# Mutating a nanobody against the HigA antitoxin

The target is a HigA family addiction module antitoxin from the Rhizobium/Agrobacterium group.

Target sequence: MRHVSPLDGPTAEPSGPGSALADLLKKINVSQEDFADAIQTSRFTVNQIVNGKRKVTTAMALKIAKSTNTSAAFWLNLQRDVDAYEAHLRIAEELEAVRVVRKATPPELLVVHLD

Starting nanobody, numbered sequentially like the target: QVQLVESGGGLVQAGGSLRLSCAASGRIPNIDLMGWFRQAPGKEREFVAVVLVSTGETDYAHSVKGRFTISRDNAKNTVYLQMNSLKPEDTAVYYCAVDEELGGGDYYDYWGQGTQVTVSS

The two are predicted to dock like this:
Amino acid sequence: MRHVSPLDGPTAEPSGPGSALADLLKKINVSQEDFADAIQTSRFTVNQIVNGKRKVTTAMALKIAKSTNTSAAFWLNLQRDVDAYEAHLRIAEELEAVRVVRKATPPELLVVHLD
Amino acid sequence: QVQLVESGGGLVQAGGSLRLSCAASGRIPNIDLMGWFRQAPGKEREFVAVVLVSTGETDYAHSVKGRFTISRDNAKNTVYLQMNSLKPEDTAVYYCAVDEELGGGDYYDYWGQGTQVTVSS
Repeated sequence: MRHVSPLDGPTAEPSGPGSALADLLKKINVSQEDFADAIQTSRFTVNQIVNGKRKVTTAMALKIAKSTNTSAAFWLNLQRDVDAYEAHLRIAEELEAVRVVRKATPPELLVVHLD
Repeated sequence: QVQLVESGGGLVQAGGSLRLSCAASGRIPNIDLMGWFRQAPGKEREFVAVVLVSTGETDYAHSVKGRFTISRDNAKNTVYLQMNSLKPEDTAVYYCAVDEELGGGDYYDYWGQGTQVTVSS
């Protein structure tokens, strides 16, 4: 069982929604240009998302999900992992000053199923 | 404080042409994309044309390919939209937009107030 703690930060850079979109478009044989047309944006915006240079916003996640018959939550969760990683790096020093007000729950009292 | 100002809109008959201009009132550093969007009454704003500043490459909505041409003045933060073979379906308010390379949040950091284009049948 993987231990999950509120104090654990990310230790590795997540792959993010961009690589997931690139893999999906390759699997279904849809070019970035055709996908951009389908979701009514430029091929430059799609390319920037695929390469991790542009965030997937909530509106964009809805468009990607509808066009690909996937859930918007899937795309938003991937973007959230990137955002959390970047935020943790940015505020690492600030986090050192944050005071712990809840003691860790011993493992035998915290039952977590990670499916 | 940067403002984008569109000009060149107006009334034109179907089959006619118009040229829109967009000028910035100040300096925009690290421009990534410059483009045009439009919004017809009761419809959502839609992408029309864009230029990638670093390479000069362009992209167009399918509905305007072959009729509209986006261009940029290399020396200035000015972008143009040449609209030929206009149709009544092109009637909309046209907005200029600019995106900075490292901008966050929503896409396109700067927007103009828009210029009306009306194409009569």

All structures and binding changes here are computed predictions, not measurements.

## 1. Leu52→Pro, Asp59→Tyr and Gly105→Asn

The starting binder has no reliable pose, so the contacts of its CDR2 residues Leu52 and Asp59 and CDR3 residue Gly105 are unknown. Do these mutations help or hurt?

They hurt predicted binding. The mutant has no reliable pose either, leaving no contacts to explain why.

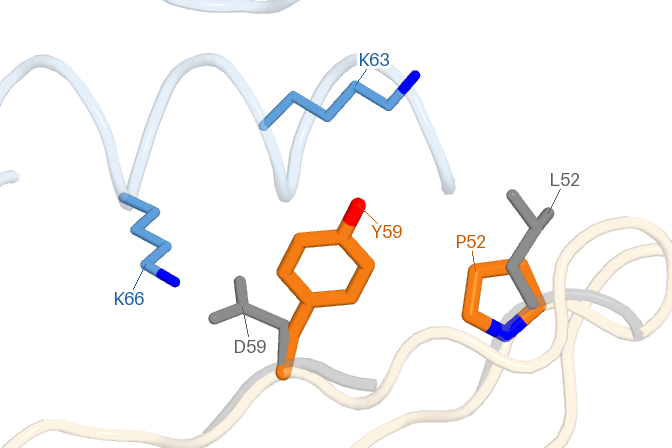
Asp59→Tyr and Leu52→Pro near target Lys63 and Lys66, with the old binder overlaid on the new pose, old side chains gray, new ones orange and target residues blue. In every panel, a dashed line is a polar contact in that particular model; the description keeps to bonds found in a majority of the models.

## 2. Leu52→Glu, Glu57→Phe and Thr58→Ile

These CDR2 residues have no known partners in the starting design. Is the mutant worth synthesizing for tighter binding?

No, it is predicted to bind worse. Its placement stays uncertain, and no single mutation can be blamed.

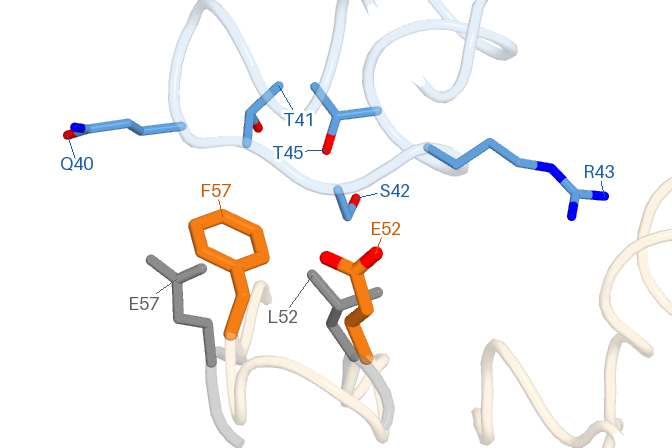
Glu57→Phe and Leu52→Glu near target Ser42, Arg43 and Thr45, with the old binder overlaid on the new pose.

## 3. Leu33→Lys, Asp99→Glu and Tyr107→Arg

Binder Leu33 sits in CDR1, and Asp99 and Tyr107 in CDR3, all without established contacts. Does changing them compromise binding?

Yes, predicted binding suffers. Added positive charge might suit the target's basic patches poorly, but without a dependable pose that is a guess.

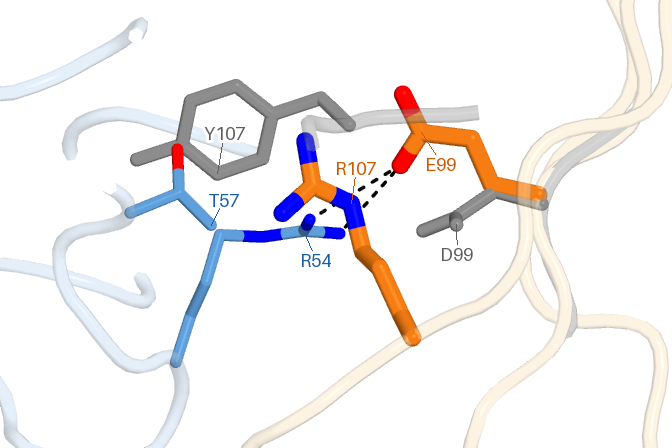
Tyr107→Arg and Asp99→Glu near target Arg54 and Thr57, with the old binder overlaid on the new pose.

## 4. Gly105→Ala

Binder Gly105, with no known contacts, ends a flexible run of glycines in CDR3. Does adding a methyl group make a better binder?

No, it is predicted to be about the same. Ala105 only grazes target Thr57, and the starting design remains the current lead.

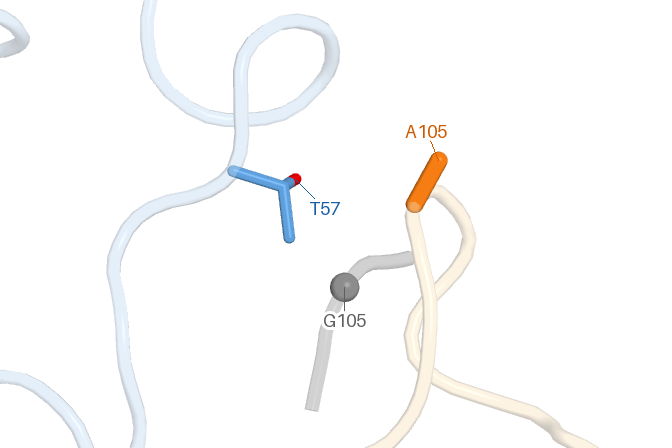
Gly105→Ala near target Thr57, with the old binder overlaid on the new pose.

## 5. Asp32→Ser, Gly105→Ala and Asp109→Gln

Here the alanine comes with the removal of acids in CDR1 and CDR3, neither with a known partner. Is predicted binding lower or higher?

Higher, and this mutant becomes the current lead. Ser32 hydrogen-bonds to target Gln48, Ala105 brushes target Thr57, and Gln109 makes no lasting contact. Since alanine alone did little, one or both of the other mutations probably contribute.

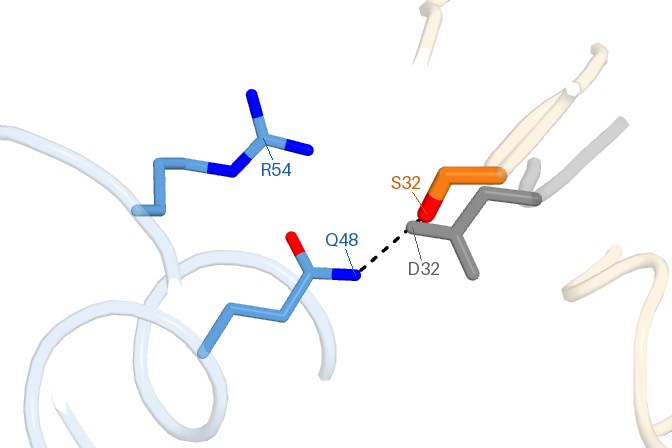
Asp32→Ser with target Gln48 and Arg54.

## 6. Tyr107→Phe

In the current lead, Tyr107 rests against target Thr45, Arg54, Thr57 and Met60 and hydrogen-bonds to the backbone of target Lys55. Does removing its hydroxyl leave binding intact?

No, predicted binding is badly impaired, and the pose becomes uncertain. Phenylalanine keeps the ring but cannot hydrogen-bond through its side chain, so this particular lead seems to depend on the hydroxyl.

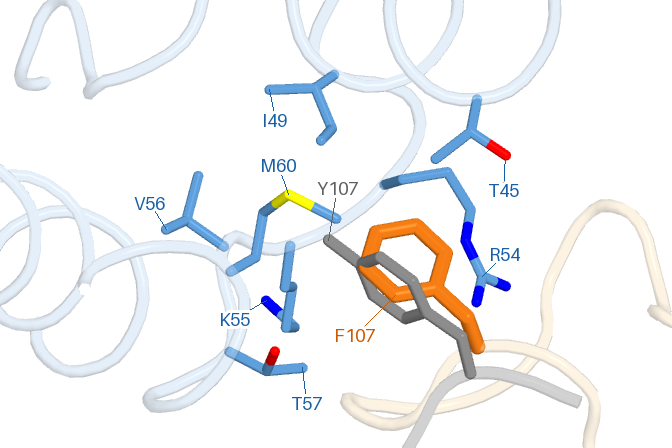
Tyr107→Phe with target Thr45, Arg54, Lys55, Thr57 and Met60.

## 7. Ser32→Glu, Thr55→Ser and Ala105→Gly

Binder Ser32 bonds to target Gln48, Thr55 in CDR2 has no steady partner, and Ala105 skims target Thr57. Do these mutations help or hurt?

Neither, by prediction, so the current lead stays. Glu32 keeps the bond to Gln48, Ser55 remains unengaged and Gly105 still skims Thr57, while binder Tyr107 adds contact with target Ile49. The interface apparently changes too little to matter.

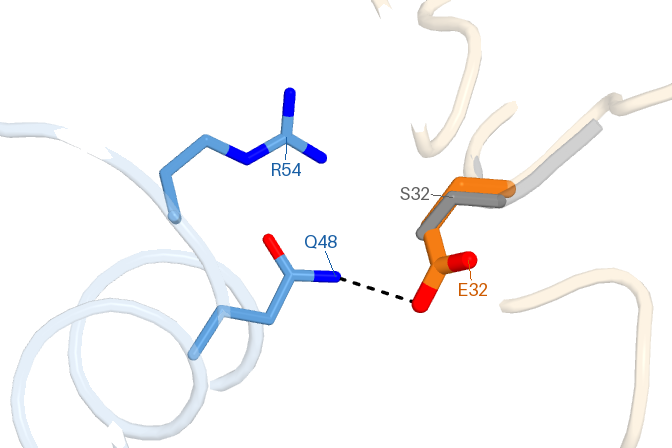
Ser32→Glu with target Gln48 and Arg54.

## 8. Asp99→Glu

Binder Asp99 forms a salt bridge with target Arg54. Is a mutant with a longer acid worth making?

No, it is expected to bind far worse, with no trustworthy pose. The charge is unchanged, so the extra methylene may be hard to fit in this lead, where binder Tyr107 leans on the same arginine.

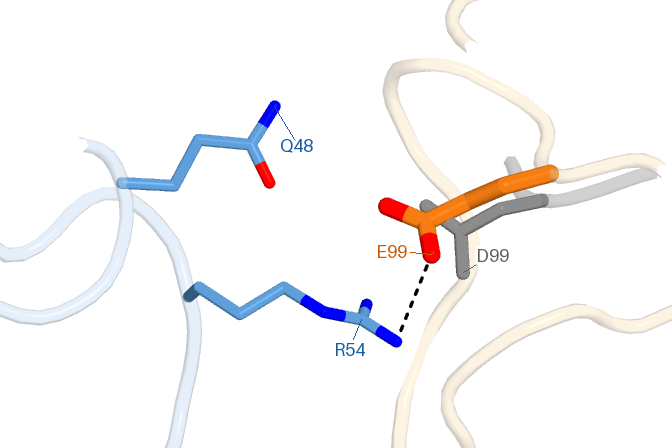
Asp99→Glu with target Gln48 and Arg54.

## 9. Val50→Trp, Thr58→Trp and Asp99→Gln

Binder Val50 touches target Phe44, the backbone of Thr58 hydrogen-bonds to target Arg43, and Asp99 pairs with target Arg54. Do these replacements compromise binding?

Yes, severely in the model, which can no longer place the binder reliably. The tryptophans may crowd CDR2, and neutral glutamine cannot form a salt bridge. Either could be responsible.

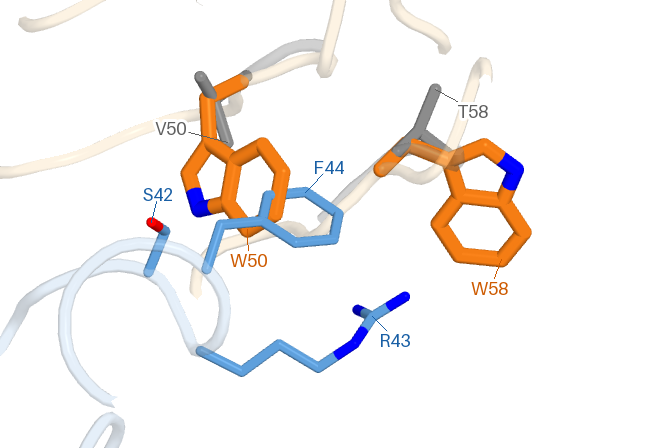
Val50→Trp and Thr58→Trp near target Ser42, Arg43 and Phe44, with the mutant overlaid on the earlier pose.

## 10. Leu33→Met, Tyr107→Phe and Tyr108→Lys

Binder Leu33 lies against target Phe44, Tyr107 holds its patch around target Arg54 and Lys55, and Tyr108 has no steady contact. Does this combination make a better binder?

Yes, it is predicted to, and it becomes the current lead. Met33 still meets Phe44, Phe107 keeps only Arg54, and Lys108 stays off the target. Binder Ala105 now packs against target Lys53 and Arg54, and Val50 reaches target Ser42.

Tyr107→Phe alone was very damaging in the model, so its companions evidently compensate, perhaps by letting CDR3 settle differently.

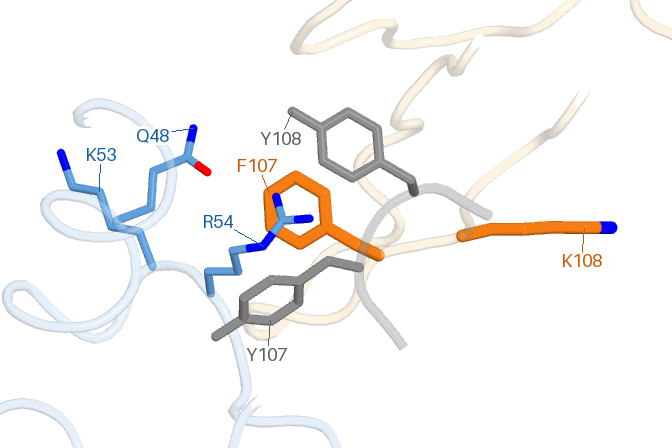
Tyr107→Phe and Tyr108→Lys near target Gln48, Lys53 and Arg54, with the old binder overlaid on the new pose.

## 11. Phe107→Pro

The ring of binder Phe107 lies against target Arg54. Is predicted binding lower or higher with proline there?

Much lower. Pro107 makes only glancing contact with target Lys53 and Arg54. Binder Ser32 also loses target Gln48, Val50 loses Ser42, and Ala105 loses Arg54. Proline offers arginine no aromatic face and restricts the backbone, which may shift the whole loop.

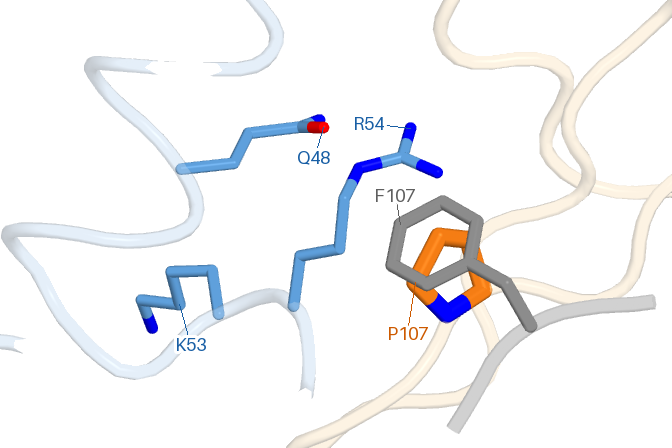
Phe107→Pro with target Gln48, Lys53 and Arg54.

## 12. Ser32→Asp, Glu57→Ser and Asp59→Thr

Binder Ser32 bonds to target Gln48, and Glu57 touches target Phe44. Asp59 lies along target Ser42, Arg43 and Phe44, holding Arg43 by a salt bridge and a hydrogen bond to its backbone. Do these mutations leave binding intact?

No, predicted binding falls sharply and no clear pose survives. Stripping the acids from beside Arg43 is a plausible cause, though Asp32 could share the blame.

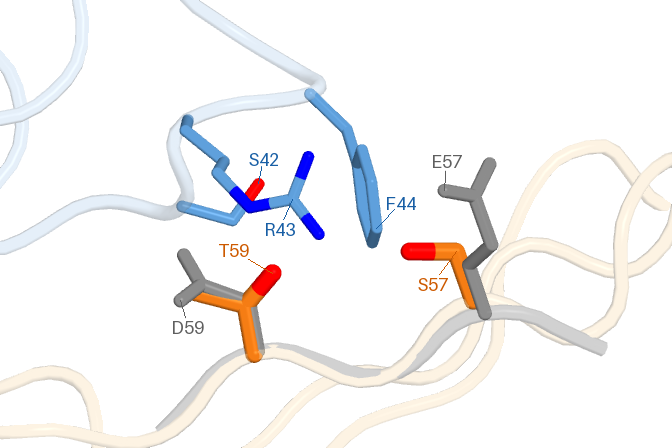
Asp59→Thr and Glu57→Ser near target Ser42, Arg43 and Phe44, with the mutant overlaid on the earlier pose.

## 13. Met34→Ala

Binder Met34, in CDR1, makes no steady target contact. Does trimming it help or hurt?

Neither: predicted binding is about the same, and the mutation is not kept. Ala34 also stays off the target. Binder Ala105 gains target Lys55 and Phe107 gains target Thr57, while Ser32 loses its bond to target Gln48, shifts that may cancel out.

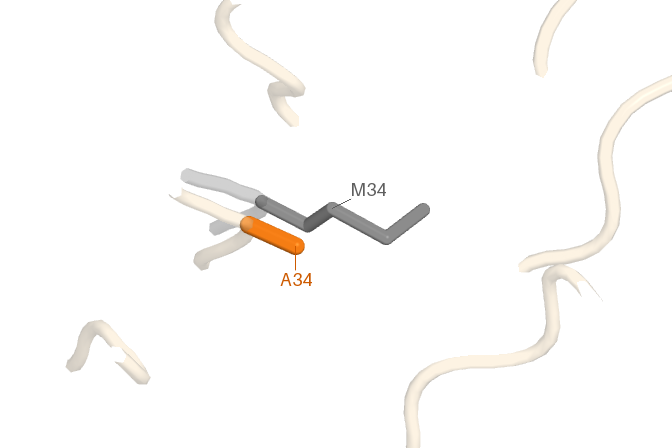
Met34→Ala, with no target residue close enough to draw.

## 14. Asp99→Ser

Binder Asp99 still pairs with target Arg54 in the current lead. Is a serine mutant worth synthesizing?

No, it is predicted to bind far worse, and its pose is unreliable. Serine is short and uncharged, so losing the salt bridge is the likely reason.

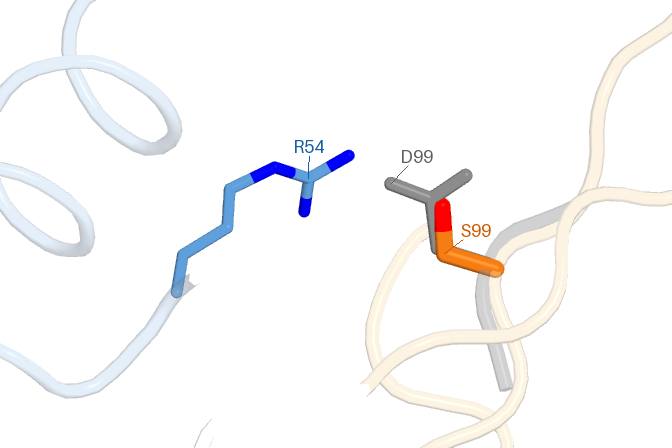
Asp99→Ser near target Arg54, with the mutant overlaid on the earlier pose.

## 15. Asp99→Glu

This repeats the mutation of mutant 8, now alongside binder Met33, Phe107 and Lys108, with Asp99 again bridging to target Arg54. Does it compromise binding?

It doesn't; it strengthens predicted binding and gives a new current lead. Glu99 keeps the salt bridge, although binder Ser32 loses its bond to target Gln48. The altered CDR3 may now accommodate a longer acid, but the contacts alone don't explain the gain.

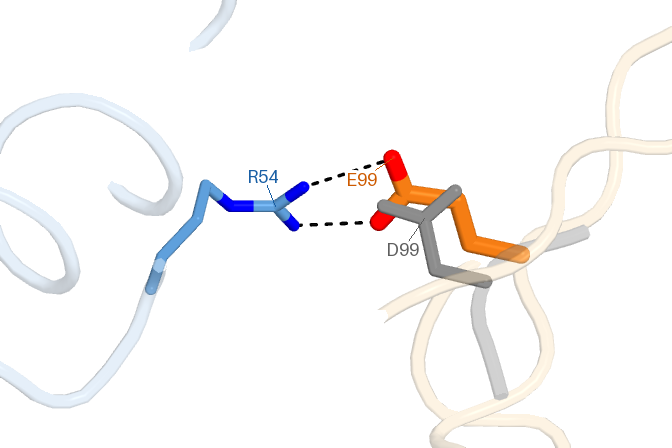
Asp99→Glu with target Arg54.

## 16. Thr58→Val, Asp59→Trp and Ala105→Glu

Binder Thr58 and Asp59 both hold target Arg43, though Asp59 also sits near the like-charged target Glu33. Ala105 packs against target Lys53 and Arg54 and shares a backbone hydrogen bond with target Lys55. Do these mutations make a better binder?

No, the model predicts a far worse one, with no settled pose. Tryptophan removes the like-charge pairing but also sacrifices the salt bridge to Arg43, and glutamate may be too large for the close approach at 105. Their effects can't be separated.

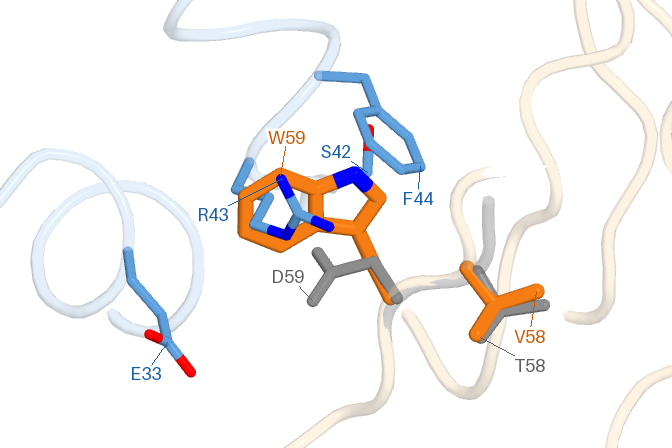
Asp59→Trp and Thr58→Val near target Glu33, Ser42, Arg43 and Phe44, with the mutant overlaid on the earlier pose.

## 17. Leu52→Pro, Asp59→Arg and Phe107→Tyr

Binder Leu52 touches target Phe44, Asp59 bridges to target Arg43, and Phe107 rests on target Arg54. Is predicted binding lower or higher after these mutations?

Far lower, and the pose is again uncertain. Arg59 could in principle pair with target Glu33, but it would face another positive charge in Arg43. Proline may also distort CDR2, and the tyrosine's own effect is unknown.

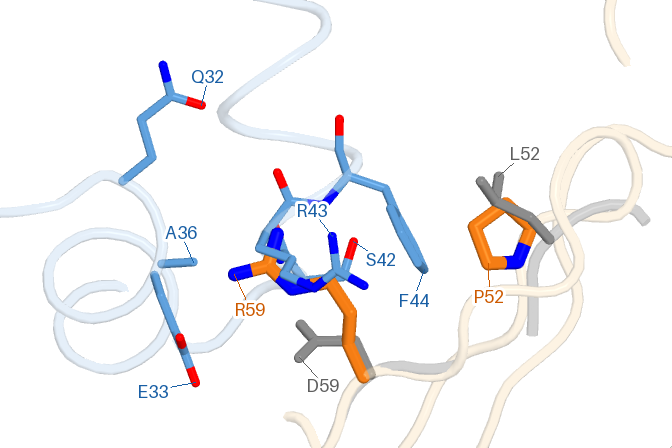
Asp59→Arg and Leu52→Pro near target Glu33, Ser42, Arg43 and Phe44, with the mutant overlaid on the earlier pose.

## What this target wants from a binder

Mutant 15 is the best overall, with a confidently modelled interface and far better predicted binding than the start. It carries Asp32→Ser, Leu33→Met, Asp99→Glu, Gly105→Ala, Tyr107→Phe, Tyr108→Lys and Asp109→Gln.

Final sequence: QVQLVESGGGLVQAGGSLRLSCAASGRIPNISMMGWFRQAPGKEREFVAVVLVSTGETDYAHSVKGRFTISRDNAKNTVYLQMNSLKPEDTAVYYCAVEEELGGADFKQYWGQGTQVTVSS

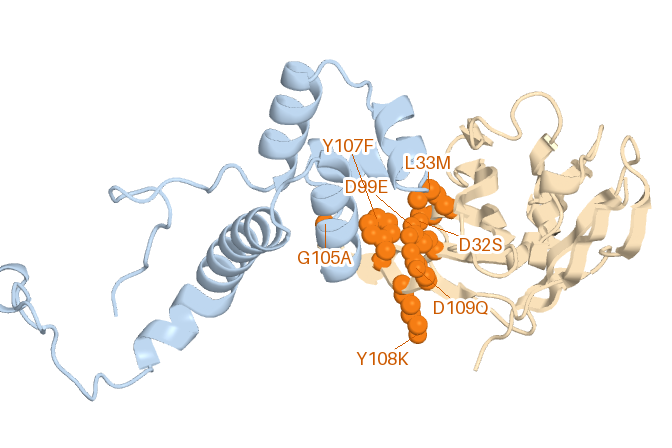
The final complex, with the target pale blue, the binder pale orange and side chains that differ from the start as orange spheres.

The predictions favor acids facing the target's arginines: binder Glu57 and Asp59 for Arg43, which the backbone of Thr58 also holds, and Glu99 for Arg54. They favor moderately sized hydrophobic side chains around target Phe44, supplied by binder Met33, Val50 and Leu52.

Along the target's Lys53 to Lys55 loop, the favored CDR3 has a small residue at 105 and an aromatic ring at 107, with Asp106 against Lys55. The framework contributes too, though it was never varied: binder Glu46 and Phe47 meet the target's Gln40 to Ser42 loop, His62 contacts target Glu33, Asp34 and Asp37, and Lys65 forms a salt bridge with that Glu33.

The predictions argue against a neutral residue at binder position 99 and proline at 107. Replacing Asp59, or putting proline or tryptophan in CDR2, also fared badly, though only ever alongside other mutations. Finally, judge each mutation in its setting: Asp99→Glu and Tyr107→Phe each sharply lowered predicted binding in an earlier lead, yet both belong to the best design.